# Mutating a minibinder against an anti-sigma factor antagonist

The target is the anti-sigma factor antagonist from a Solirubrobacterales bacterium.

Target sequence: MREEAAITVQDNLRVQVQVQDGLILLAVSGELDLASAPMLAEQLQRADEVDADVVLVDLRELDFMDSTGLHLLLKAHKRAQELGRRFVLVKGNKQIERLLSLTGVDEKLVIVDSPEELPSD

Starting binder: HLSKKEAEKAFKKELEKLVKKLKKVKGKDKKAEEKLKKEISALVKKYARQNPEAALRYTWYYLPQL

Modelled complex:
């Protein structure tokens, strides 16, 4: 089984998934938009399949995100809350951070500087 | 080089056109749906390079529904 990100030739989004000990980590790179968001949504559903306690989405390599991507992250957060899971973002570049700030998404979500900074609980 | 208002008007007009086309094929023709989603994504990205805040504001309610 391949745990690496799906390569989307036309969508320019790559998602690498790692699962261990109640944690699912999704490292995203490229562009998260209307065309590519369904692929990330599919990978996020894997948190349910593995009964994850923590869902970590790593935005460090993400080059672009539109409102579809922002809504997807909010939806994933809401589902995590409903199921008692932690949902955490690893901080993206300045352009991505600005999008989160403009929409107030950064006020709703837990954002860390690196995967090593996950809250203990 | 269009003015900010002219670029905004052109973006909104083209986005509306593509969204209407997408709604006509959604659930009926998956290949056409995927092609139009790529066209919309490219249009939004092009405008967002110039005006990321406005692109986000204008698309906030449109894109998640598609």
């Amino acid at each position: 089984m391949r745990e690496e990100a799906a390569i989307t030739v036309q969508d320019n989004l790559r998602v690498q998934v790692q699962v261990q000990d109640g944690l699912i980590l999704l490292a995203v790179s490229g562009e998260l938009d209307l065309a590519s968001a369904p692929m990330l949504a599919e990978q996020l559903q894997r948190a349910d399949e593995v009964d994850a306690d923590v869902v970590l989405v790593d935005l460090r390599e993400l080059d672009f995100m539109d409102s579809t991507g922002l809504h997807l992250l909010l939806k994933a957060h809401k589902r995590a809350q409903e199921l008692g899971r932690r949902f955490v973002l690893v901080k993206g570049n300045k352009q991505i951070e600005r999008l989160l700030s403009l929409t107030g998404v950064d006020e709703k979500l837990v954002i860390v500087d690196s995967p090593e900074e996950l809250p203990s609980d | 080089h269009l003015s900010k208002k002219e670029a905004e008007k052109a973006f909104k007009k083209e986005l509306e056109k593509l969204v209407k086309k997408l709604k006509k094929v959604k659930g009926k023709d998956k290949k056409a749906e995927e092609k139009l989603k790529k066209e919309i994504s490219a249009l939004v990205k092009k405008y967002a390079r110039q005006n990321p805040e406005a692109a986000l504001r204008y698309t906030w309610y449109y894109l998640p529904q598609l």

All structures and binding outcomes here are computed predictions, not laboratory measurements.

## 1. S41Q+W60T

The binder's Ser41, in helix 2, rests against target Asp33 and hydrogen-bonds to the backbone of Leu34 and Ala35. Its Trp60, in helix 3, lies across target Ser67, Leu70, His71, Leu74 and Thr103. Is S41Q+W60T predicted to be a worse binder than the starting design?

Yes, far worse, and it cannot be placed reliably on the target. Threonine probably covers too little of the tryptophan's patch, and glutamine may be too long for serine's bonds, but the two effects cannot be separated. The starting binder remains the working design.

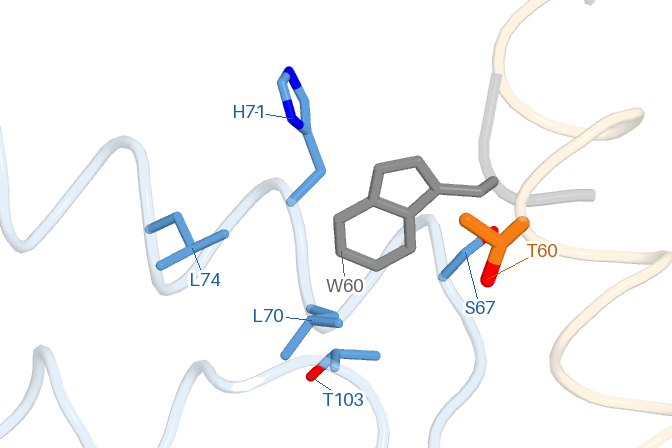
W60T is shown with the old side chain in gray, the new one in orange, and target Ser67, Leu70, His71, Leu74 and Thr103 in blue. Only one of the repeated predictions is pictured each time, with dashes for its possible hydrogen bonds; some don't hold up in repeat predictions, and the text doesn't count them.

## 2. K46N

Binder Lys46, in helix 2, has no consistent contact with the target. True or false: K46N strengthens predicted binding.

True, predicted binding improves, and K46N enters the working design. Asn46 makes no lasting contact either. Elsewhere, binder Ser41 gains a hydrogen bond to target Asp33 and binder Leu56 reaches target Leu102, while binder Leu63 eases off target Asp66. The benefit seems indirect, perhaps a small adjustment in how the helices sit.

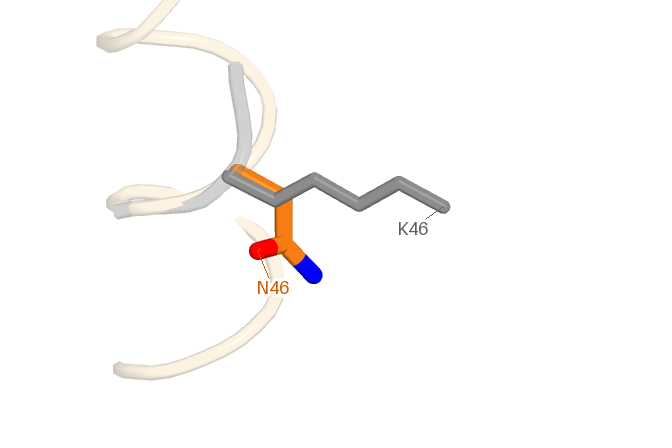
K46N is shown with no target residue near enough to draw.

## 3. L63E

Binder Leu63, in helix 3, only grazes target Asp66, Ser67 and Thr68. Relative to the working design, is the L63E mutant predicted to be tighter or looser?

Much looser, with no dependable modelled complex. Glutamate would bring a negative charge close to target Asp66, and it may also remove hydrophobic support from the binder's own fold. The mutation is dropped.

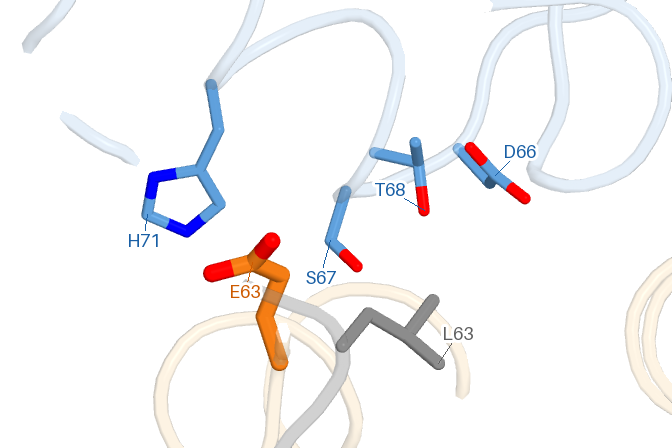
L63E is shown near target Asp66, Ser67, Thr68 and His71.

## 4. T59I

Binder Thr59, in helix 3, makes two hydrogen bonds with target Ser67, one involving backbone. Does T59I give better predicted affinity than the working design has?

No, far poorer, and the binder's position becomes uncertain. Isoleucine keeps threonine's branched shape but is larger and has no hydroxyl, so it probably loses a hydrogen bond while crowding the site. Thr59 stays.

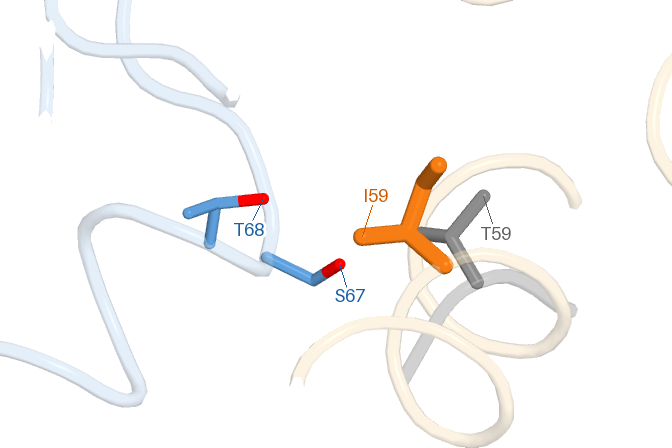
T59I is overlaid on the working design's pose beside target Ser67 and Thr68.

## 5. T59H

Binder Thr59, still bonded to target Ser67, now becomes histidine. Is the modelled binder worse after T59H than the working design is?

Yes, much worse, again without a trustworthy placement. Histidine can form hydrogen bonds, but its ring is bulky and holds its polar atoms farther out. Together with isoleucine, this suggests that the site needs a small side chain with a well-placed hydroxyl, so threonine is kept.

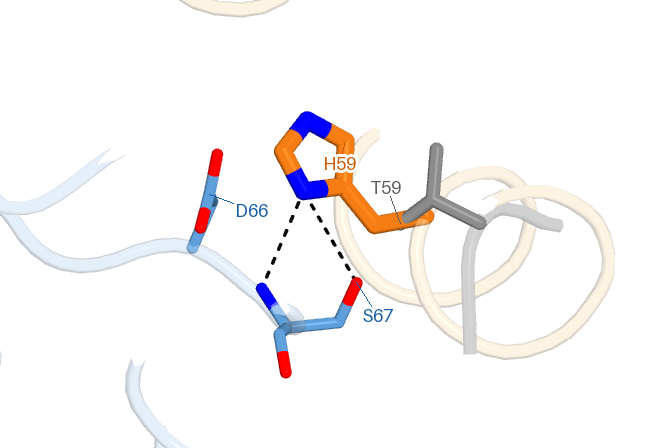
T59H is shown beside target Asp66 and Ser67.

## 6. K38P

Binder Lys38, in helix 2, forms a salt bridge with Asp11 in a target loop. True or false: K38P strengthens predicted binding.

False; predicted binding weakens. Pro38 touches target Ala35, but the salt bridge is gone, and binder Leu56 loses target Leu102. Proline also lacks the backbone NH that a helix uses for hydrogen bonding, so distortion may add to the cost of the lost charge. Lys38 stays.

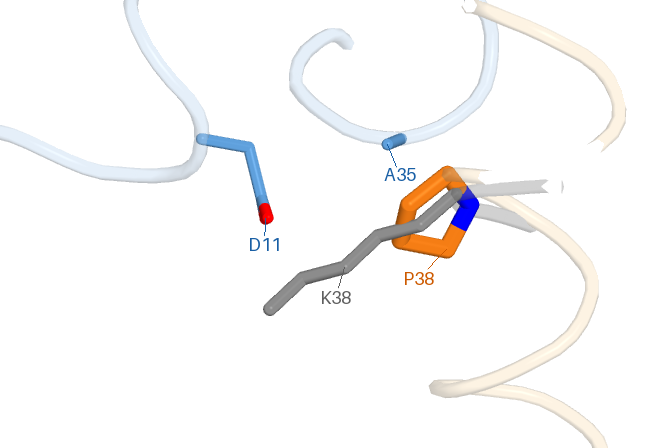
K38P is shown with target Asp11 and Ala35.

## 7. Y62L

Binder Tyr62, in helix 3, does not regularly touch the target. Is the Y62L mutant predicted to bind more tightly or more loosely than the working design?

More tightly, and Y62L joins K46N in the working design. Leu62 also stays clear of the target, so contacts do not explain the gain. Leucine favors helices and may help steady this one.

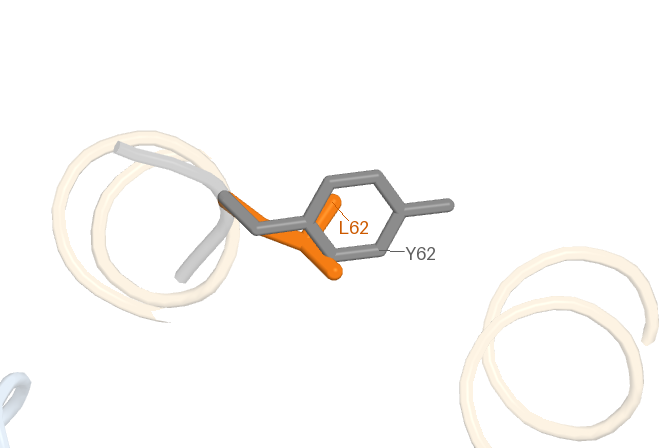
Y62L is shown with no target residue within drawing range.

## 8. L63E

In the updated working design, binder Leu63 brushes target Leu34 as well as Asp66, Ser67 and Thr68. Does L63E give better predicted affinity in this setting?

No, far poorer, and once more no convincing complex forms. The repeat supports the idea that a negative charge is unwelcome between the target's hydrophobic Leu34 and acidic Asp66. Leu63 is retained.

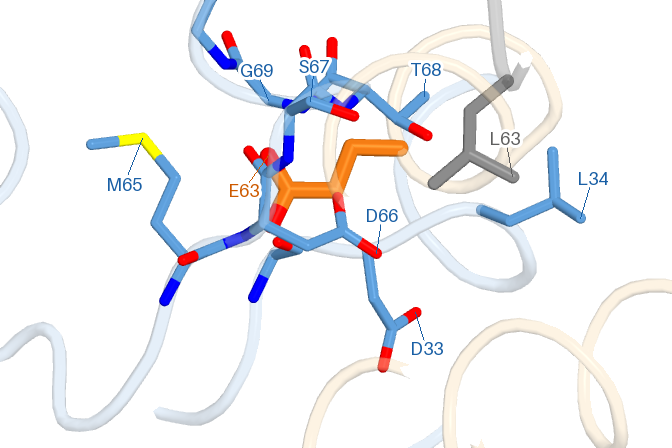
L63E is overlaid on the working design's pose, with target residues including Leu34, Asp66, Ser67 and Thr68.

## 9. S41L+L66M

Binder Ser41 sits against target Asp33 and bonds to the backbone of Leu34 and Ala35. Binder Leu66, at the chain's end, leans on target Leu34. Is S41L+L66M predicted to bind worse than the working design?

Yes, far worse, with no reliable docking position. Leucine cannot make serine's side-chain hydrogen bonds, whereas methionine is a fairly conservative replacement for leucine. That makes S41L the likelier cause, though the pair does not prove it. Neither mutation is kept.

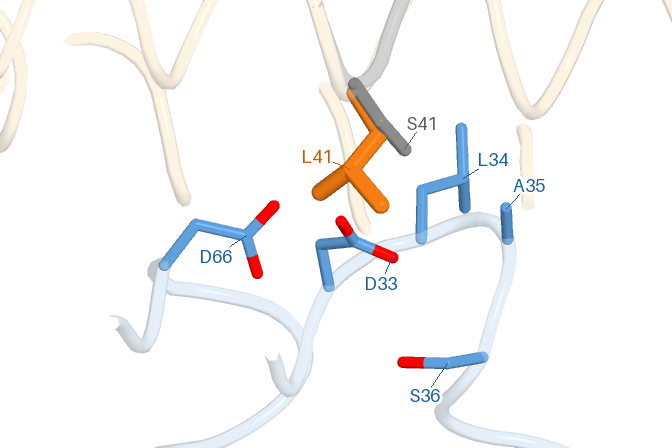
S41L is overlaid on the working design's pose near target Asp33, Leu34, Ala35, Ser36 and Asp66.

## 10. Y47F+Y58N

Binder Tyr47, in helix 2, and Tyr58, in helix 3, both lack persistent target contacts. True or false: Y47F+Y58N strengthens predicted binding.

True, predicted binding improves, and both mutations pass into the working design. Neither new residue engages the target, so the contacts offer no explanation. Removing a hydroxyl at 47 or a ring at 58 might suit the binder's fold, but neither can be credited alone.

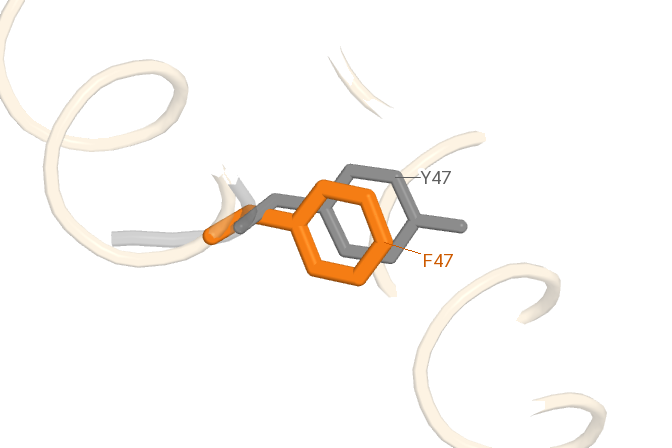
Y47F is shown with no target residue close enough to appear.

## 11. S41R

Binder Ser41 hydrogen-bonds to target Asp33 and to the backbone of Leu34 and Ala35. Against the working design, is the S41R mutant a tighter or a looser binder in the prediction?

Far looser, and its placement is unresolved. Arginine could in principle pair with Asp33, but it is probably much too long for a spot so close to the target's backbone. Ser41 stays.

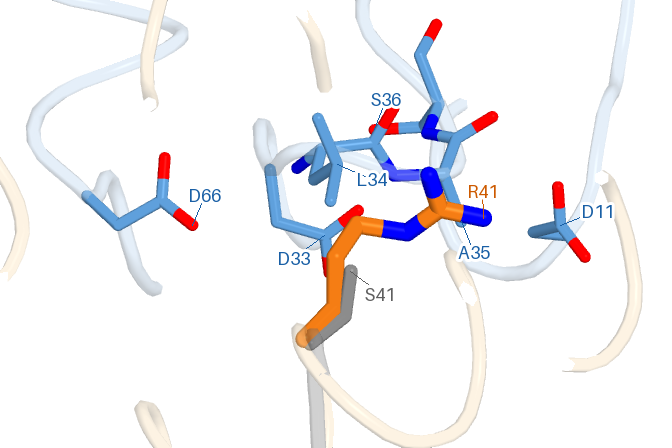
S41R is overlaid on the working design's pose, with target residues including Asp33, Leu34 and Ala35.

## 12. K37Y+K45M

In helix 2, binder Lys37 lies against target Leu34 and Ala35. Binder Lys45 rests on target Phe64 and Glu31, forming a salt bridge with the latter. Does K37Y+K45M improve predicted affinity over the working design?

No, predicted affinity is far poorer, and no well-defined complex emerges. Methionine keeps a long, flexible chain but cannot form the salt bridge, while tyrosine may crowd the Leu34 loop. Either could be responsible, and both are discarded.

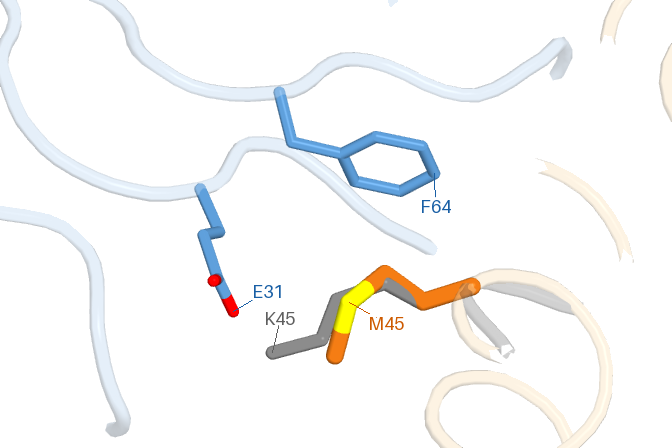
K45M is overlaid on the working design's pose beside target Glu31 and Phe64.

## 13. S41N

Binder Ser41, with its bonds to target Asp33 and the Leu34 and Ala35 backbone, now becomes asparagine. Is S41N predicted to bind worse than the working design?

Yes, worse, though less severely than S41R. Asn41 still touches and bonds to Asp33 but loses both backbone bonds. Binder Lys45 gains a salt bridge to Asp33, while binder Lys37 loses target Ala35 and Lys38 loses target Asp11. Even this modest enlargement seems to nudge helix 2 off the loop, so serine remains.

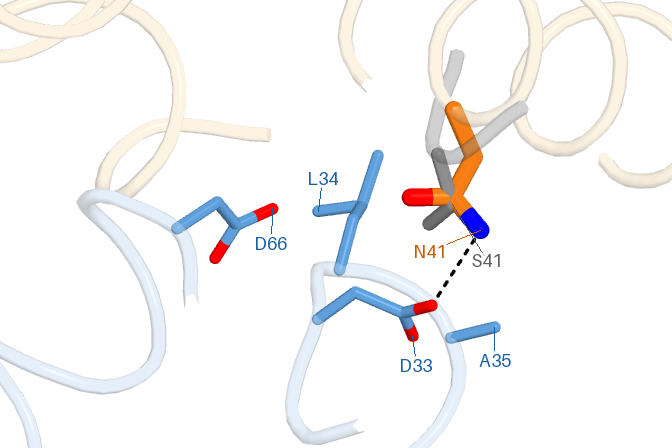
S41N is shown with target Asp33, Leu34, Ala35 and Asp66.

## 14. K45Y

Binder Lys45 lies along target Phe64 and pairs its charge with Glu31. True or false: K45Y strengthens predicted binding.

False; predicted binding becomes much weaker. The binder shifts on the target, Tyr45 meets target Leu102 instead, and binder Glu53 loses its contact with that leucine. Lysine's pairing of a hydrocarbon stem with a positive tip probably helps hold the binder in register, consistent with the earlier mutant containing K45M. Lys45 is kept.

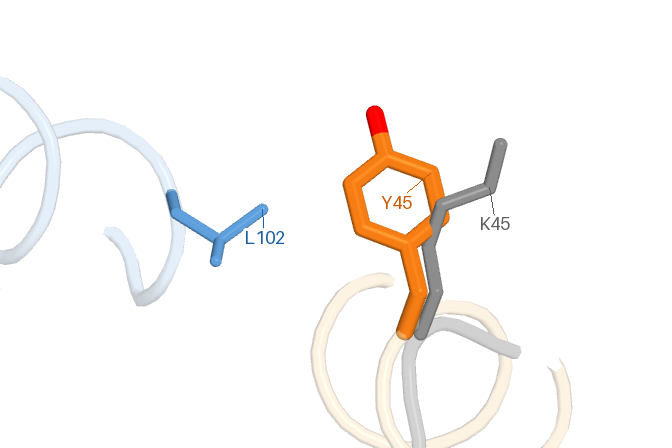
K45Y is shown near target Leu102, with the old binder overlaid on the new pose.

## 15. L56S

Binder Leu56, in helix 3, nestles among target Ser67, Leu99, Leu102 and Thr103. Is the L56S mutant expected to be tighter or looser than the working design?

Much looser. Ser56 retains only a faint contact with Leu99. A small polar side chain probably leaves this largely hydrophobic hollow unfilled, and the mutation is set aside.

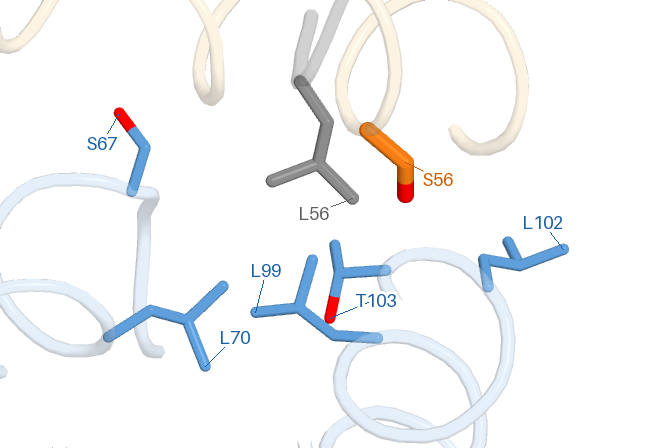
L56S is shown among target Ser67, Leu70, Leu99, Leu102 and Thr103.

## 16. L56F

Binder Leu56, in the same hollow, now becomes phenylalanine. Does L56F give better predicted affinity than the working design has?

No, poorer, though the loss is smaller than with serine. Phe56 keeps target Ser67 and Thr103 but misses Leu99 and Leu102, and binder Trp60 loses Thr103. Hydrophobicity alone seems insufficient, since the flat ring apparently fits less well than leucine's branched tip. Leu56 stays.

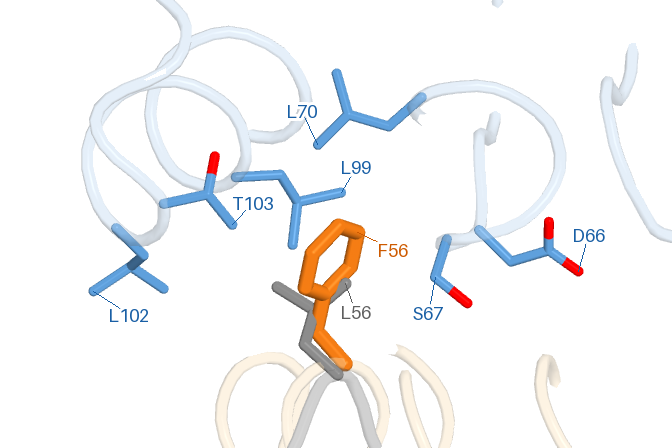
L56F is shown with target residues including Ser67, Leu99, Leu102 and Thr103.

## 17. L63Y

Binder Leu63 lightly touches target Leu34, Asp66, Ser67 and Thr68. Is the binder predicted to be worse after L63Y than the working design is?

Yes, far worse, and the mutation is not kept. Tyr63 presses more firmly on Leu34 and Thr68, but binder Thr59 loses its backbone hydrogen bond with target Ser67. The ring may wedge helix 3 out of position. Along with L63E, this suggests that the site tolerates neither bulk nor negative charge.

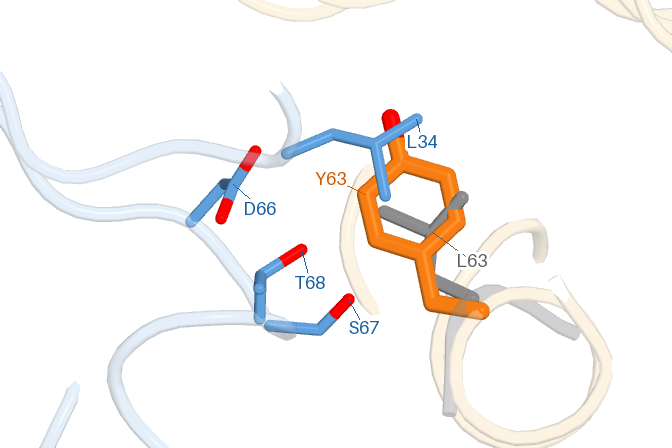
L63Y is shown with target Leu34, Asp66, Ser67 and Thr68.

## What the predictions favor

The best design carries K46N+Y47F+Y58N+Y62L and is predicted to bind far better than the starting binder, with a confidently modelled interface.

Final binder: HLSKKEAEKAFKKELEKLVKKLKKVKGKDKKAEEKLKKEISALVKNFARQNPEAALRNTWYLLPQL

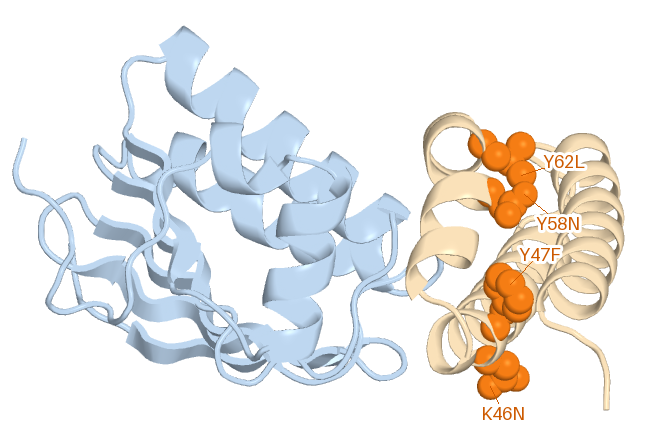
The final complex shows the target in pale blue, the binder in pale orange, and the side chains that differ from the start as orange spheres.

Along binder helix 2, the predictions favor a small serine at 41, bonding to target Asp33 and the backbone of Leu34 and Ala35. They favor lysines at 38 and 45 to pair with target Asp11 and Glu31. Binder Lys37, Ile40 and the terminal Leu66 cover target Leu34, and binder Ala48 meets target Phe64, though none of these four is tested alone.

Along helix 3, they favor leucine at 56 for the hollow by target Leu99 and Leu102, threonine at 59 for bonding to target Ser67, and leucine at 63 despite its light contacts. Binder Trp60 spans target Leu70, His71 and Leu74, so a large aromatic seems appropriate, although it is replaced only in a double mutant. Binder Glu53 and Pro64 add contacts with target Leu102 and His71, respectively.

The predictions argue against larger side chains at binder positions 41 and 59, an aromatic ring at 45, 56 or 63, serine at 56, glutamate at 63 and proline at 38. Every predicted gain comes from residues without regular target contact, which favors preserving this interface and refining the scaffold around it.